Designing a minibinder against a STAS domain

The target is a STAS domain-containing protein from Actinomycetota. The site spans two helical stretches, the loop between them and a nearby histidine.

Target sequence: MPSPILIASTDIDRRLLVMTVDGPLVDPDHLEALRLVVPAVPAGHSLIVDVSGVSGFSHEAIAALRSVARDAVETGQTFVVVCSDLDRRTDLVLADLDTLVPVVAAVEQAIPFTSTAA

Starting binder, 91 residues: MLSFAARFLEAFIEDVAAAESEEEAAERYARYVRDGAEAIEEVGAKFTDDPATRGFIGQFALRGIKSILKEVSPEKFDRFEEALRRRLRRQ

All structures and binding outcomes here are computed, with no measured affinities behind them. Each step edits the incumbent, the best binder so far, and is compared with it. Edits carry forward only when the incumbent changes.

Step 1. Q: Are E38A and E41R predicted to compromise recognition of the target? A: Yes, severely, and no reliable complex emerges. In the binder's second helix, Glu38 rests against target Leu86 and Glu41 forms a salt bridge with target Arg89. Arginine at 41 would plausibly turn that attraction into repulsion.

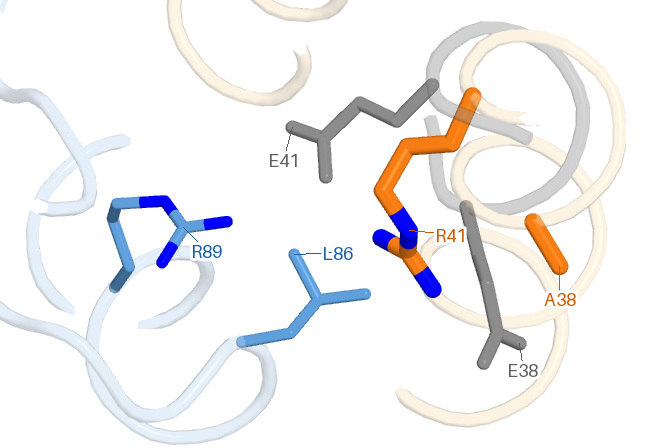
E41R and E38A overlaid on the earlier pose near target Leu86 and Arg89, with old side chains gray, new ones orange and target residues blue. The close-ups each come from a single predicted structure, whose polar contacts are dashed; the discussion ignores those that don't recur across predictions.

Step 2. Q: Would R34S, R54Y, L62M and L84Q be considered affinity-maturing? A: No, predicted affinity erodes sharply, and the binder's placement becomes uncertain. Binder Arg34 pairs with target Asp87, while Leu62, in the third helix, nestles among target Leu86, Arg89, Thr90 and Val93. Disturbing these probably matters more than changing the peripheral positions 54 and 84.

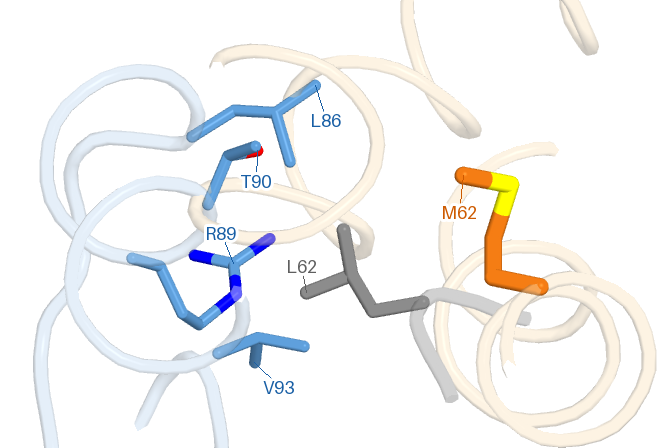
L62M overlaid on the earlier pose near target Leu86, Arg89, Thr90 and Val93.

Step 3. Q: Is the binder expected to bind better with L62Y, R63K, R87V and R89N? A: No, far worse, with no dependable binding mode. Tyrosine may crowd the space at 62. The other edits disturb binder Arg63's bonds to target Asp98, binder Arg87's salt bridge to target Asp91, and binder Arg89's contact with target His59, so blame cannot be assigned.

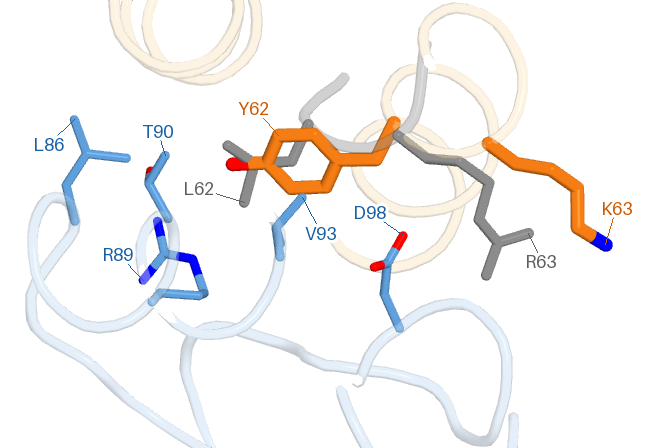
L62Y and R63K near target Leu86, Arg89, Thr90, Val93 and Asp98.

Step 4. Q: What would you expect A52V, R54M, Q59N and L88I to do to binding strength? A: Weaken it, the prediction says. Binder position 59 trades packing against target Pro102 and Phe113 for a hydrogen bond to Val103's backbone, perhaps a poor exchange. In the fourth helix, position 88 shifts from target Asp91 toward Ile62 and Leu94. Positions 52 and 54 keep their partners.

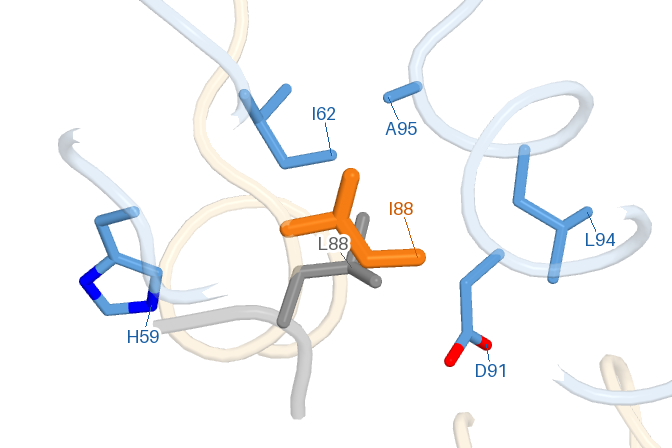
L88I near target His59, Ile62, Asp91, Leu94 and Ala95.

Step 5. Q: If A19S and Q59F were adopted, would they be worth keeping? A: Yes, predicted binding improves greatly, and this becomes the incumbent. Binder Phe59 retains target Pro102 and Phe113 and adds Asp98 and Val103. A hydrophobic side chain on this largely nonpolar patch is the likely cause, since loop position 19 makes no lasting target contact.

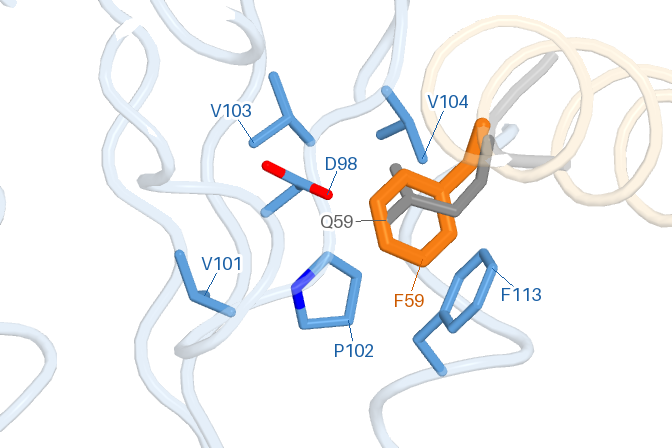
Q59F near target Asp98, Val101 to Val104, and Phe113.

Step 6. Q: Would F47L and D78E strengthen the binder's grip? A: No, modelled binding stays roughly where it was, and the incumbent stands. Neither binder position engages the target consistently, before or after.

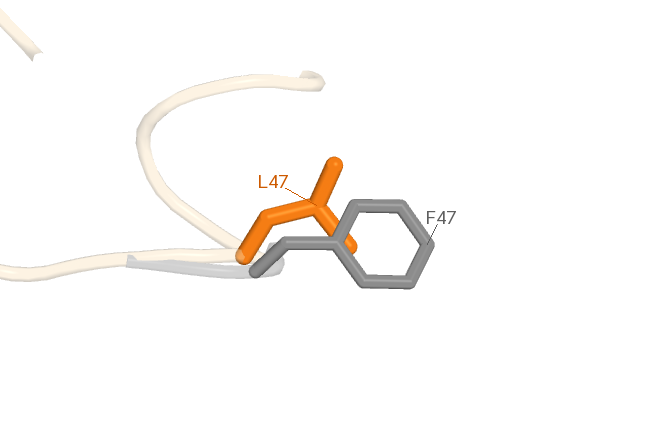
F47L, with no target residue close enough to draw.

Step 7. Q: Do L62I and L88A compromise recognition? A: Yes, predicted recognition suffers. Binder Ile62, branched nearer its backbone than leucine, keeps target Thr90 and Val93 but loses Leu86 and Arg89. Binder Ala88 gives up target Asp91 and Ala95 and only grazes Phe57 and Ile62. Either loss of packing could be responsible.

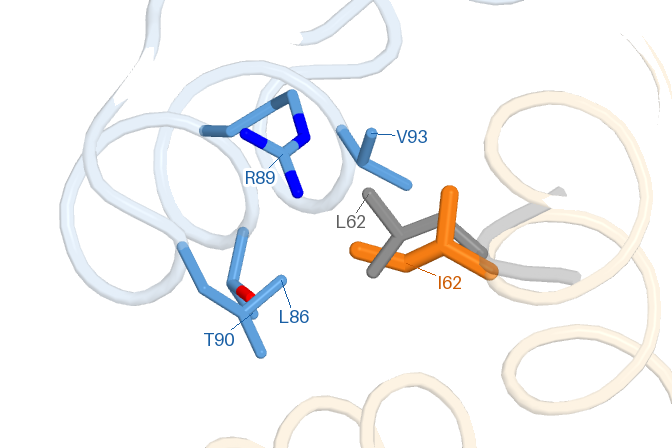
L62I near target Leu86, Arg89, Thr90 and Val93.

Step 8. Q: Would V33E, G55Y and F56W count as affinity-maturing? A: No, computed affinity falls steeply, leaving no credible docking. The edits put a charge where binder Val33 meets target Thr90 and Leu94, a ring where Gly55 skims target Val104, Gln109 and Phe113, and extra bulk against target Pro112 and Phe113. Charge burial and crowding are both plausible culprits.

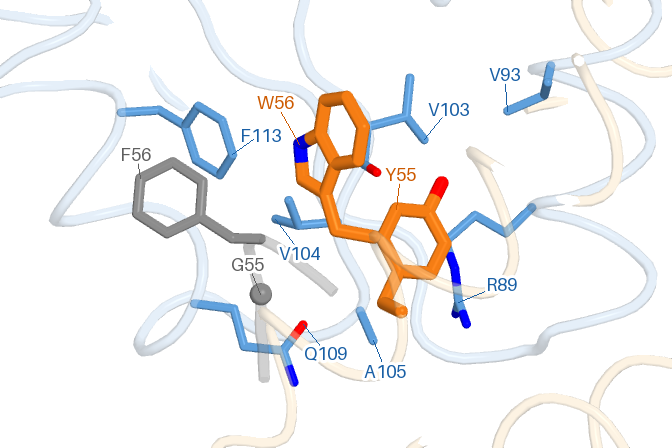
F56W and G55Y overlaid on the earlier pose near target residues including Val104, Gln109 and Phe113.

Step 9. Q: Does the binder bind better with F47L and F56Y? A: No, about the same by prediction, so neither is retained. Binder Tyr56 lies against target Pro112 and Phe113 just as phenylalanine does, suggesting room for a hydroxyl. Position 47 stays out of contact.

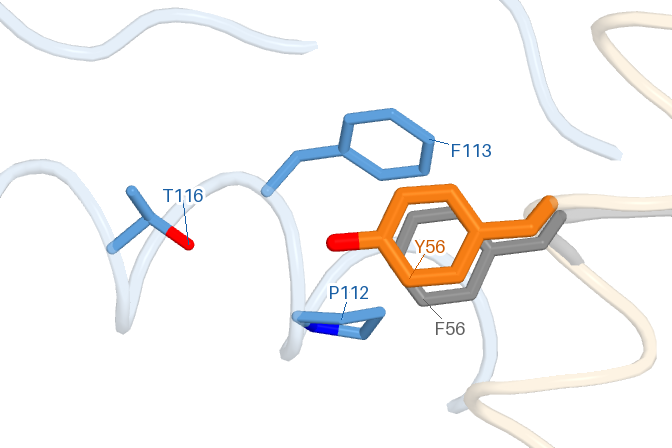
F56Y near target Pro112, Phe113 and Thr116.

Step 10. Q: What would you expect from Y29F, E41K, F59Y and K66Y? A: Much weaker predicted binding, with no trustworthy arrangement of the chains. Binder Lys41 would face target Arg89 with a like charge, and Tyr66 cannot replace Lys66's salt bridges to target Asp96 and Asp98. These changes look more disruptive than removing a hydroxyl beside target Leu94 or adding one at 59.

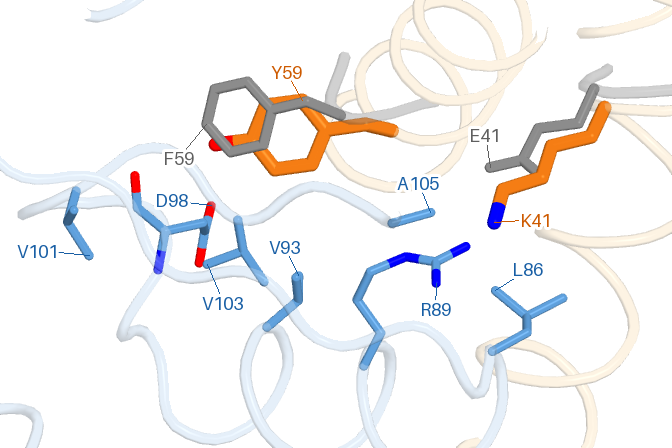
F59Y and E41K overlaid on the earlier pose near target residues including Arg89, Asp98 and Val103.

Step 11. Q: Would F59Y and Q91M be worth keeping? A: Not especially; predicted binding barely changes, and the incumbent stays. Binder Tyr59 preserves the ring's contacts and adds a hydrogen bond to target Asp98's backbone, while terminal Met91 settles against target Asp91. F59Y alone therefore seems unlikely to explain step 10.

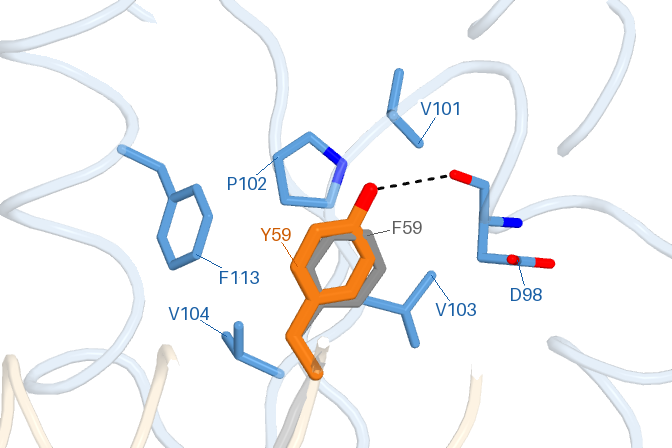
F59Y near target Asp98, Val101 to Val104, and Phe113.

Step 12. Q: Would F56R, L62A and R63A strengthen the grip? A: No, the modelled grip weakens drastically, and the binder finds no convincing position. The alanines remove most of the side chain lying against target Thr90 and Val93, and the charge paired with target Asp98. Binder position 56 also loses its ring beside target Phe113; the effects cannot be separated here.

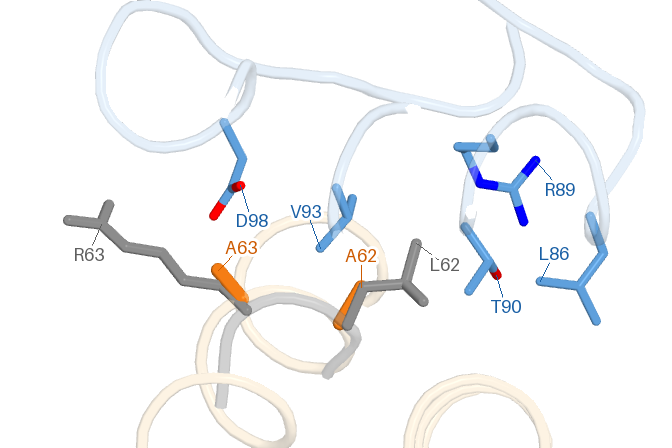
L62A and R63A near target Leu86, Arg89, Thr90, Val93 and Asp98.

Step 13. Q: Do A30V, E38K, F47L and P74E compromise recognition? A: No, predicted recognition improves, giving a new incumbent. Binder Val30 presses against target Leu94, which alanine only brushes, and Lys38 keeps the contact with target Leu86. Positions 47 and 74 make no steady contact. Binder Arg34 shifts, now bridging to target Asp91 and hydrogen-bonding to Asp87's backbone, while Val33 leaves target Thr90. Fuller coverage of Leu94 may help, but no edit is isolated.

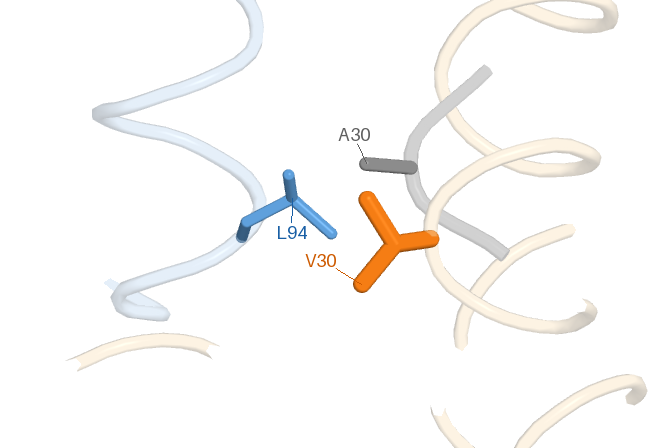
A30V beside target Leu94.

Step 14. Q: Would F56R, F59V and S73A be considered affinity-maturing? A: Yes, predicted affinity rises, and this variant becomes the incumbent. Binder position 56 moves from target Phe113 to Pro112. Binder Val59 keeps target Pro102 and Phe113 but loses Asp98 and Val101, and Arg63 regains a hydrogen bond to target Asp98's backbone. Position 73 has no stable partner. The contacts do not clearly explain the gain, but F56R's presence points toward the alanines as step 12's problem.

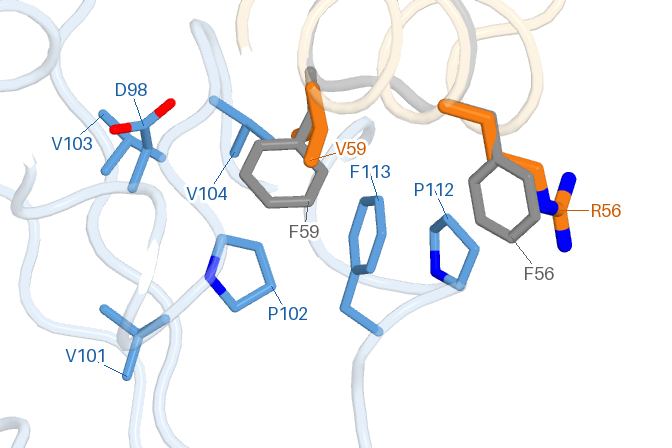
F59V and F56R near target Asp98, Val101 to Val104, Pro112 and Phe113.

Step 15. Q: Does the binder bind better with R34G, E41R, G55A and L88V? A: No, far worse in the prediction, which yields no reliable complex. Glycine strips away binder Arg34's links to target Asp87, Thr90, Asp91 and Leu94, and may destabilize the helix. Position 41 again sets a positive charge against target Arg89. Added bulk at 55 and a shorter reach from 88 to target Leu94 may contribute.

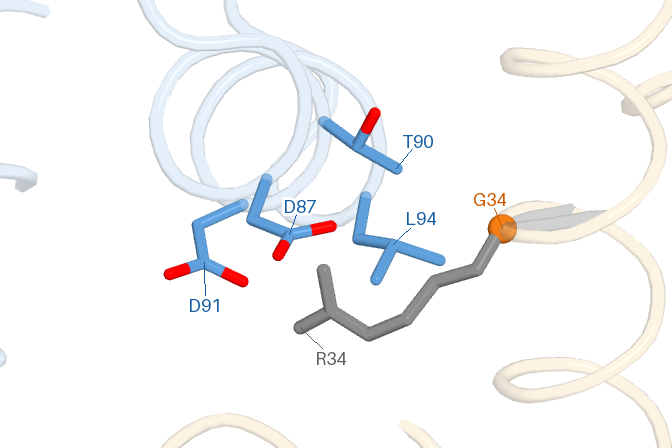
R34G overlaid on the earlier pose near target Asp87, Thr90, Asp91 and Leu94.

Step 16. Q: What would you expect R34I, P51T and R89A to do to binding? A: Weaken it, according to the model. Binder Ile34 loses arginine's salt bridge and hydrogen bond and hardly reaches target Thr90 and Leu94, probably the main cost. Binder Tyr29 also loses target Leu94, and Arg54 loses target Gln109. Binder Thr51 keeps target Glu108 and Gln109, while Ala89 meets target His59 through a backbone hydrogen bond instead of packing.

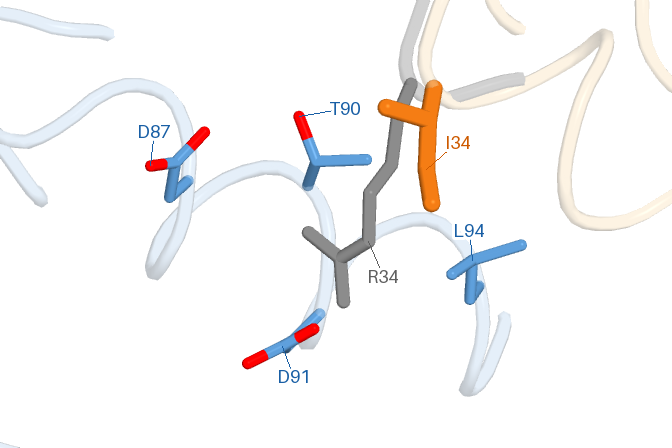
R34I near target Asp87, Thr90, Asp91 and Leu94.

The best design overall comes from step 14. It carries A19S, A30V, E38K, F47L, F56R, Q59V, S73A and P74E, and is predicted to bind far better than the starting binder, with a confidently modelled interface.

Final sequence: MLSFAARFLEAFIEDVAASESEEEAAERYVRYVRDGAKAIEEVGAKLTDDPATRGRIGVFALRGIKSILKEVAEEKFDRFEEALRRRLRRQ

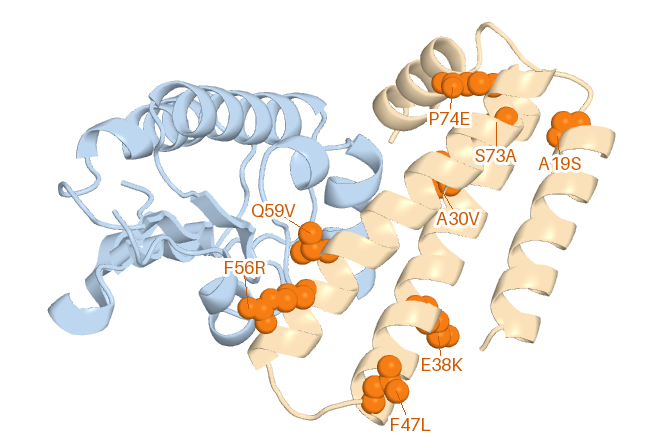
The whole final complex, with the target pale blue, the binder pale orange and side chains that differ from the start as orange spheres.

The predictions favor hydrophobic packing flanked by complementary charges. Binder Tyr29, Val30, Val33 and Leu88 surround target Leu94, and Leu62 covers target Val93. Position 59 suits a side chain with nonpolar surface for target Pro102 and Phe113: phenylalanine, tyrosine and valine all serve. Position 56 is permissive, accepting phenylalanine, tyrosine or arginine.

The favored charges are binder Glu41 opposite target Arg89, Arg34 near target Asp87 and Asp91, and Arg63, Lys66 and Lys70 along target Asp96 and Asp98.

The predictions argue against a positive charge at binder position 41, a charge at 33, enlarging Gly55, and replacing Arg34, Leu62, Arg63, Lys66 or Leu88. Each of these changes comes bundled with other edits, so the individual warnings remain inferences.